The starting design is a 76-residue minibinder that rests its second and third helices against a putative Se/S carrier protein-like domain-containing protein from Chloroflexota.

Target sequence: MAKTFSVLLFHTSSHAIRAEKLLEEKGTACKLIPVPRHLSSDCGVCVRVRRQDRDKAEKLLEGAGVEVVEVHDL

Starting binder: SEFEKLKKEFLKKLSKIVKDVPENVKEKFYKYVIDYFLKQLKKDLEKGKLSIKEVKDNMDIMLEKALDIIEEIIKQ

Folding the sequences together gives this model.
């Protein structure tokens, strides 16, 4: 429905925390949030970014060696 | 163990940070975020994927982010 945000899922909470700090450092607006309950995840937190920043965020994380497991547009 | 010592200190600090959070929200935060977080840190430490220093660093960041995460629980 609305495509305002995307969530990036990670293998562990440590990956999500590292990702959030990296994106903040690079100036990409993001938040560490609880994984939405309609999504299946191996950890309790994920990173939310603006939908327009999704591809940039994925690219930044890939370049830093932080693997994104799943991407979901909200 | 070193992990259990860090976990005790972490939980004590966390309880002070969230002392004024409504109980129903706090219960969701512990169940859906903190319990997963601690389980995963212990597992990664045991597998050698994280050092004890890295476990401590992750706990410190979670303490920093706790209220922001709780705010997102309230919004949802």
């Amino acid at each position: 429905m609305a495509k305002t945000f995307s969530v990036l899922l990670f293998h562990t909470s440590s990956h999500a925390i590292r990702a959030e700090k990296l994106l903040e450092e690079k100036g990409t607006a993001c938040k560490l949030i609880p994984v939405p309950r309609h999504l299946s995840s191996d950890c309790g937190v994920c990173v939310r970014v603006r939908r327009q920043d999704r591809d940039k965020a994925e690219k930044l994380l890939e370049g830093a060696g932080v693997e994104v497991v799943e991407v979901h547009d909200l | 163990s070193e992990f259990e010592k860090l976990k005790k200190e972490f939980l004590k600090k966390l309880s002070k940070i969230v002392k004024d959070v409504p109980e129903n929200v706090k219960e969701k935060f512990y169940k859906y975020v903190i319990d997963y977080f601690l389980k995963q840190l212990k597992k990664d430490l045991e597998k050698g994927k994280l050092s004890i220093k890295e476990v401590k660093d992750n706990m410190d960041i979670m303490l920093e982010k706790a209220l922001d995460i709780i705010e997102e629980i309230i919004k949802q």

Helix 2 lies along the target's Thr12, Ser13 and the loop from Asp42 to Gly44. Helix 3 runs from the target's Ser14 and Ile17 to its strand at Lys31 to Pro34. All structures and binding effects here are model predictions, not experimental findings. Each mutant is compared with the parent sequence, the best design so far.

## Asp44 to Pro

Binder Asp44, in helix 2, grazes the target's Thr12. Would Asp44 to Pro change binding? Yes, predicted binding is much weaker, and no reliable pose emerges. Proline lacks a backbone amide hydrogen and may disrupt the helix here.

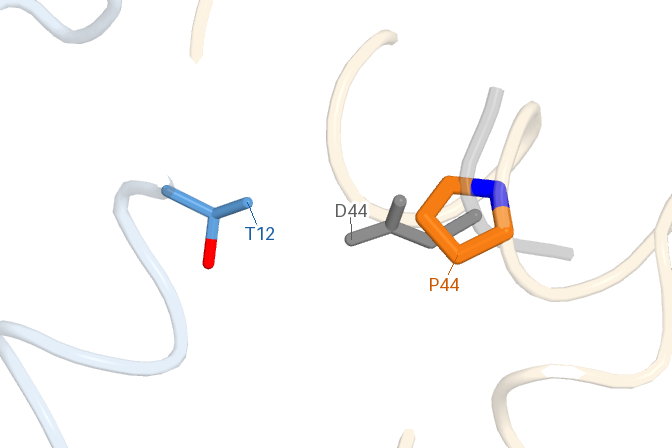
Asp44 to Pro near the target's Thr12, with the old side chain gray, the new one orange and target residues blue. These views use one predicted model apiece and draw its polar contacts as dashes; the description keeps to bonds found in a majority of the models.

## Leu41 to Asn

Binder Leu41, in helix 2, only brushes the target's Ser14. Can I order Leu41 to Asn without risking binding? Yes, binding is predicted to improve. Asn41 hydrogen-bonds to Ser14, whose hydroxyl probably prefers a polar neighbor, and binder Asn58 gains a hydrogen bond to the target's Arg18. This mutant becomes the parent sequence.

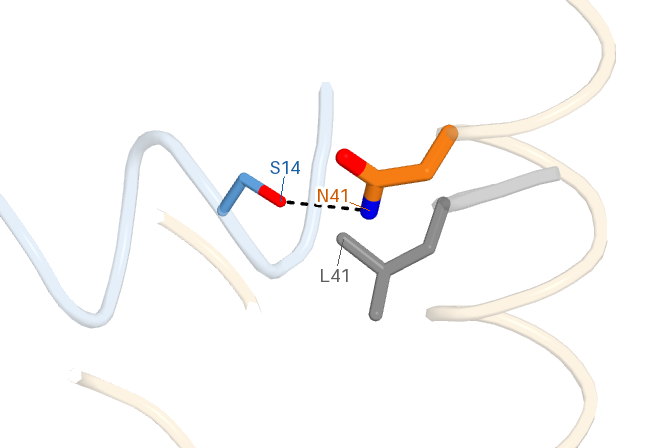
Leu41 to Asn beside the target's Ser14.

## Ile61 to Thr

Binder Ile61, in helix 3, packs against the target's Ile17, Arg18 and Lys21. If I can only afford improvements, does Ile61 to Thr qualify? It doesn't; predicted binding falls sharply. Thr61 reaches only Ile17, and binder Glu64 loses its salt bridge to the target's Lys21. In this pose, nothing seems to compensate for the smaller side chain.

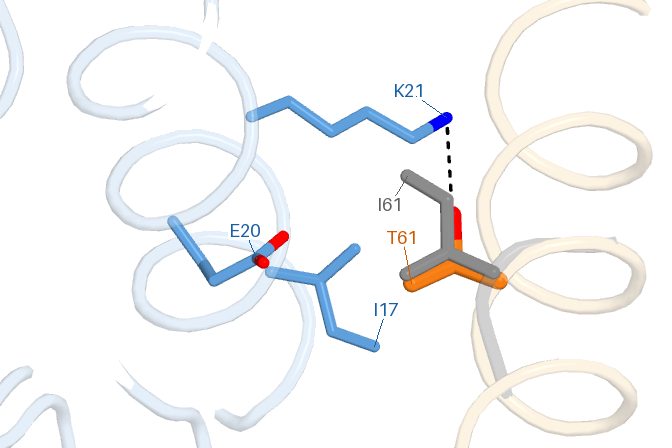
Ile61 to Thr near the target's Ile17, Glu20 and Lys21, with the old binder laid onto the new pose.

## Asp44 to Glu

Binder Asp44 still just skims the target's Thr12. How would binding shift with Asp44 to Glu? It is expected to weaken. Glu44 packs against Thr12 and hydrogen-bonds to the target's Ser14, but binder Asn58 loses contacts with the target's Ser14 and Arg18. The longer side chain may unsettle its surroundings.

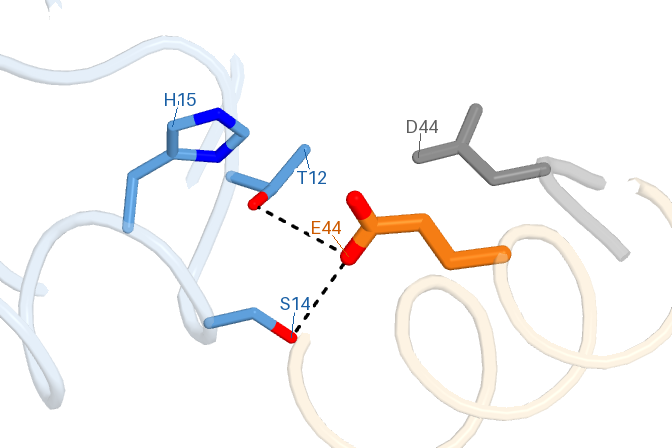
Asp44 to Glu with the target's Thr12, Ser14 and His15.

## Phe37 to Tyr

Binder Phe37, in helix 2, rests on the target's Ser13. Does Phe37 to Tyr make the binder stickier? No, it is modelled as far less sticky, with no dependable pose. The added hydroxyl may lack room or a partner.

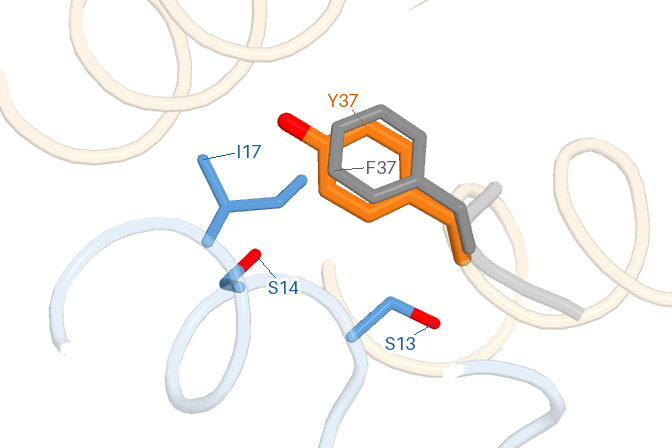
Phe37 to Tyr by the target's Ser13, Ser14 and Ile17.

## Glu72 to Leu

Binder Glu72, in helix 3, lies against the target's Ile33. Does Glu72 to Leu give a stronger binder, a weaker one or no change? A much weaker one is predicted, without a convincing pose. The target's nearby Lys31 and Arg48, both salt-bridge partners in the starting design, probably favor an acid.

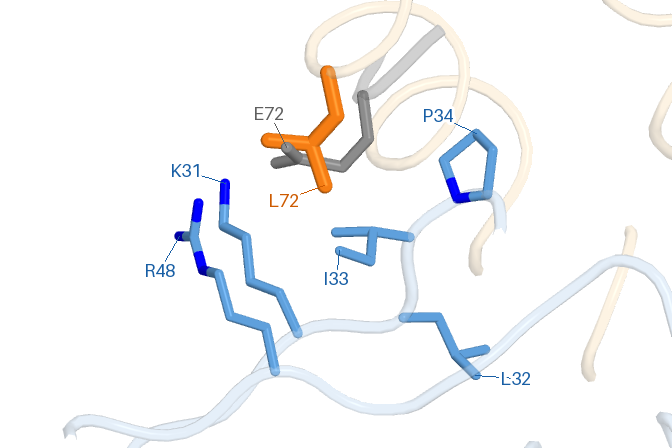
Glu72 to Leu facing the target's Lys31 to Pro34 and Arg48.

## Gln40 to Glu

In the parent sequence, Gln40 of helix 2 packs against the target's Thr12. Would Gln40 to Glu alter binding? Yes, computed binding is stronger. Glu40 keeps that contact and hydrogen-bonds to the backbone and side chain of the target's Ser13. Gln40 did so in the starting design, but a carboxylate may accept these bonds better. The replacement is kept.

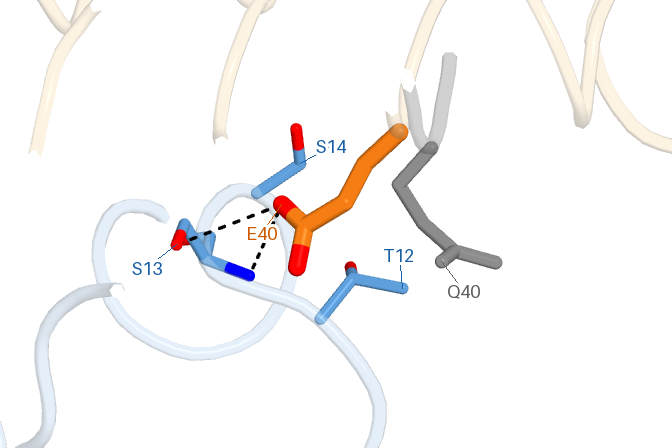
Gln40 to Glu at the target's Thr12, Ser13 and Ser14.

## Lys43 to Gly

Binder Lys43, in helix 2, has no lasting contact with the target. Is Lys43 to Gly safe to order? No, binding is predicted to drop. Gly43 makes no contact either, but its flexibility may loosen the helix. Binder Lys75 also comes close to the target's like-charged Lys31.

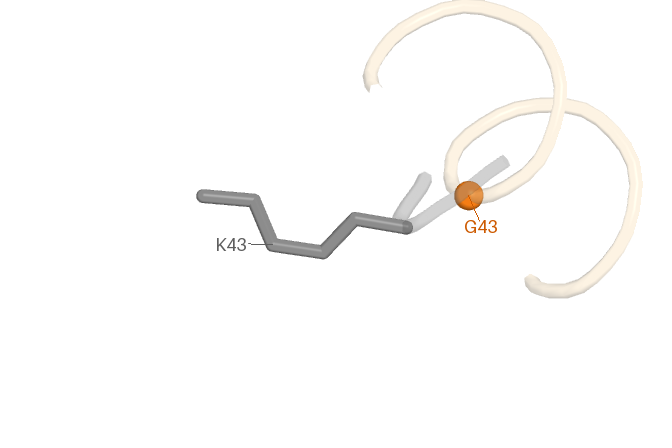
Lys43 to Gly, with no target residue close enough to draw.

## Asp44 to Glu, with Glu40 present

Binder Asp44 lightly touches the target's Thr12. Does Asp44 to Glu now earn a place in an improvements-only budget? It doesn't; predicted binding goes down. Glu44 merely grazes the target's Thr12, Ser14 and His15. Contacts shift along helix 3 without clearly explaining the loss.

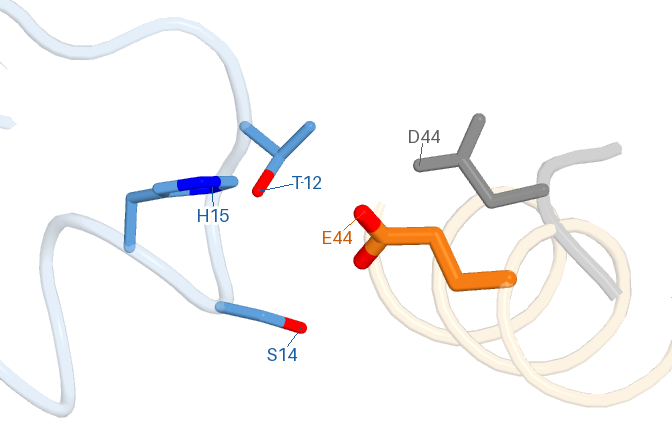
Asp44 to Glu near the target's Thr12, Ser14 and His15.

## Tyr36 to Pro

Binder Tyr36, in helix 2, packs against the target's Cys43 and Gly44. What would Tyr36 to Pro do to binding? The model expects it to strengthen. Pro36 makes no steady contact, and binder Asn41 loses its bond to the target's Ser14. However, binder Phe37 gains packing with the target's Ile17, and binder Glu72 a salt bridge to the target's Lys31. Proline usually strains a helix, but here it may let the binder settle differently. It is carried forward.

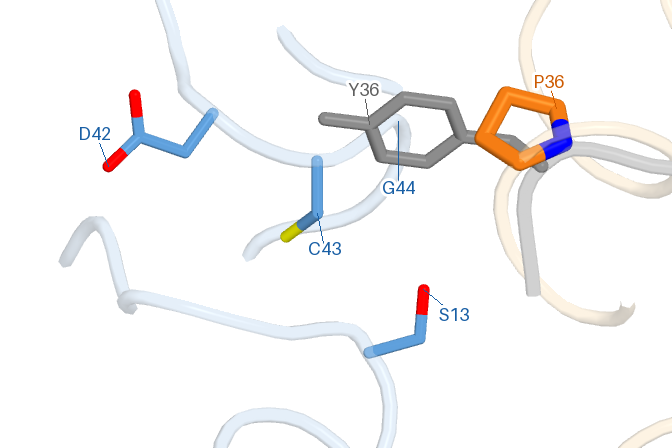
Tyr36 to Pro by the target's Ser13, Asp42, Cys43 and Gly44.

## Asp44 to Glu, with Pro36 present

Binder Asp44 remains in faint contact with the target's Thr12. Does Asp44 to Glu make this parent sequence stickier? No, the prediction is less sticky. Glu44 holds no steady contact, and packing on the target's Val45 and Leu32 is lost. The shorter acid seems to fit better, though its own contacts don't show why.

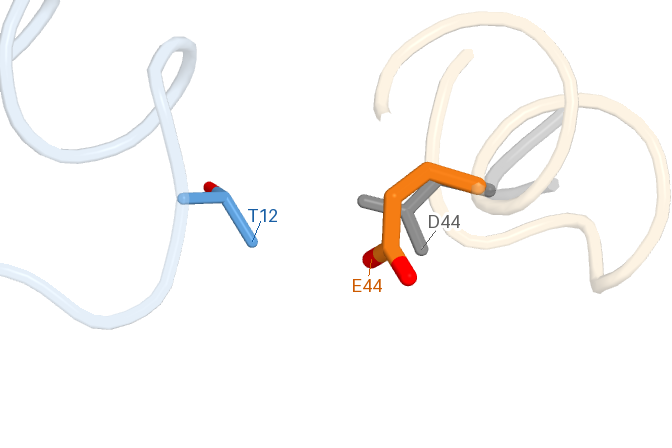
Asp44 to Glu near the target's Thr12.

## Asn58 to Ala

Binder Asn58, in helix 3, hydrogen-bonds to the target's Ser14. Is Asn58 to Ala stronger, weaker or unchanged? Far weaker, by prediction. Ala58 only brushes the target's Ser14 and Ile17. Binder Asn41 regains its bond to Ser14, but apparently cannot stand in for the lost amide.

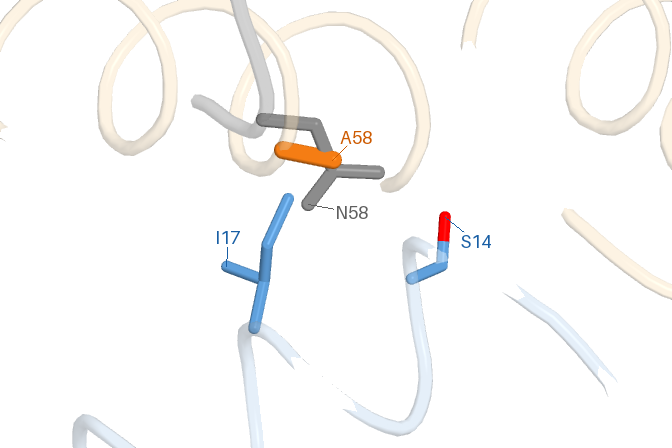
Asn58 to Ala beside the target's Ser14 and Ile17.

## Glu40 to Arg

Binder Glu40 packs against the target's Thr12 and hydrogen-bonds to its Ser13. Would Glu40 to Arg bind any differently? Yes, much more weakly in the model. Arg40 keeps the packing but loses the Ser13 bonds, probably because its side chain donates hydrogen bonds where an acceptor is needed.

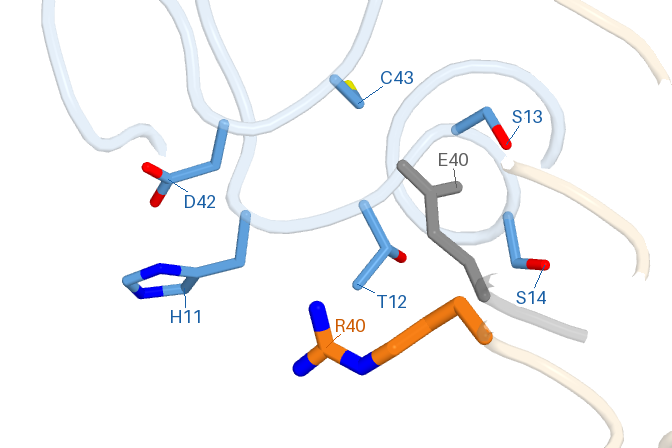
Glu40 to Arg among the target's His11 to Ser14, Asp42 and Cys43.

## Glu27 to Lys

Binder Glu27, in helix 2, makes no persistent target contact. Can I order Glu27 to Lys without losing binding? Yes, predicted binding holds steady. Lys27 also stays clear of the target, so its charge probably matters little. The parent sequence keeps Glu27.

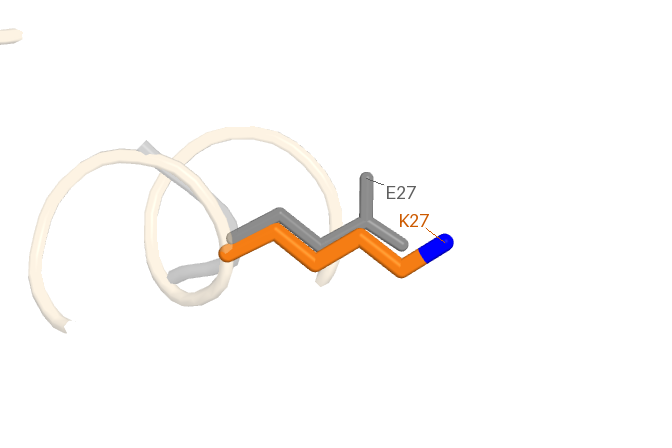
Glu27 to Lys, with no target residue near enough to show.

## Ile61 to Thr, with Glu40 and Pro36 present

Binder Ile61 now packs against the target's Ile17 and Lys21. On a budget for improvements only, does Ile61 to Thr qualify here? It qualifies; computed binding rises. Thr61 keeps both contacts and adds a hydrogen bond to Lys21. The same replacement fared far worse earlier, so its value seems to depend on a pose that lets the hydroxyl reach that lysine. It joins the parent sequence.

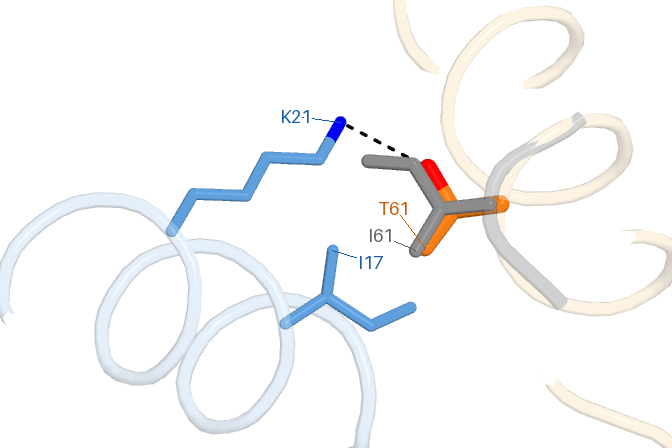
Ile61 to Thr against the target's Ile17 and Lys21.

## Gln76 to Ile

Gln76, at the binder's tail, hydrogen-bonds to the backbone of the target's Pro34. How would binding respond to Gln76 to Ile? It is predicted to weaken. Ile76 just grazes the target's Arg37, and its nonpolar side chain cannot make that bond, which likely tethered the tail.

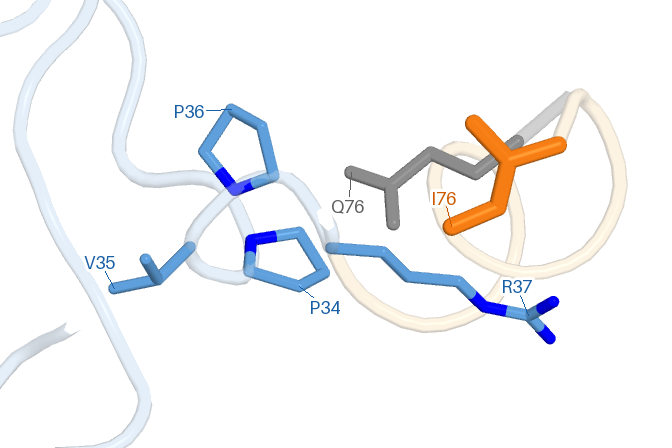
Gln76 to Ile along the target's Pro34 to Arg37.

## What the target wants

The best design combines Leu41 to Asn, Gln40 to Glu, Tyr36 to Pro and Ile61 to Thr. It is predicted to bind far better than the starting design, with a confidently modelled interface.

Final binder: SEFEKLKKEFLKKLSKIVKDVPENVKEKFYKYVIDPFLKENKKDLEKGKLSIKEVKDNMDTMLEKALDIIEEIIKQ

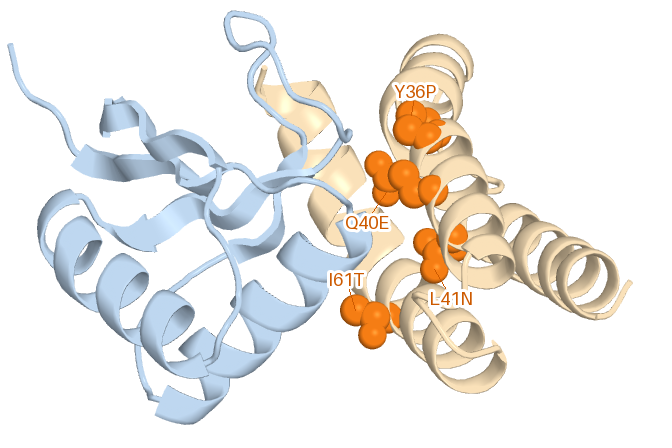
The final complex, with the target pale blue, the binder pale orange and the changed side chains as orange spheres.

At the target's Thr12 to Ser14, the predictions favor polar partners: an acceptor such as Glu at binder position 40, and Asn at 58. They prefer Phe to Tyr at 37. Asn41 and Pro36 each helped when introduced, though neither holds a steady contact in the final design.

Along helix 3, they favor Thr61 when it can bond to the target's Lys21, an acid at 72 for the target's Lys31 and Arg48, and polar Gln76 for the backbone of the target's Pro34. Binder Lys65 pairs with the target's Glu20 and Glu24, while binder Val33, Ile69 and Ile73 supply nonpolar packing on the target's Val45 and Pro34; these positions were never varied.

The predictions argue against Arg at binder position 40, Gly at 43, Pro or Glu at 44, and nonpolar replacements at 58, 72 or 76.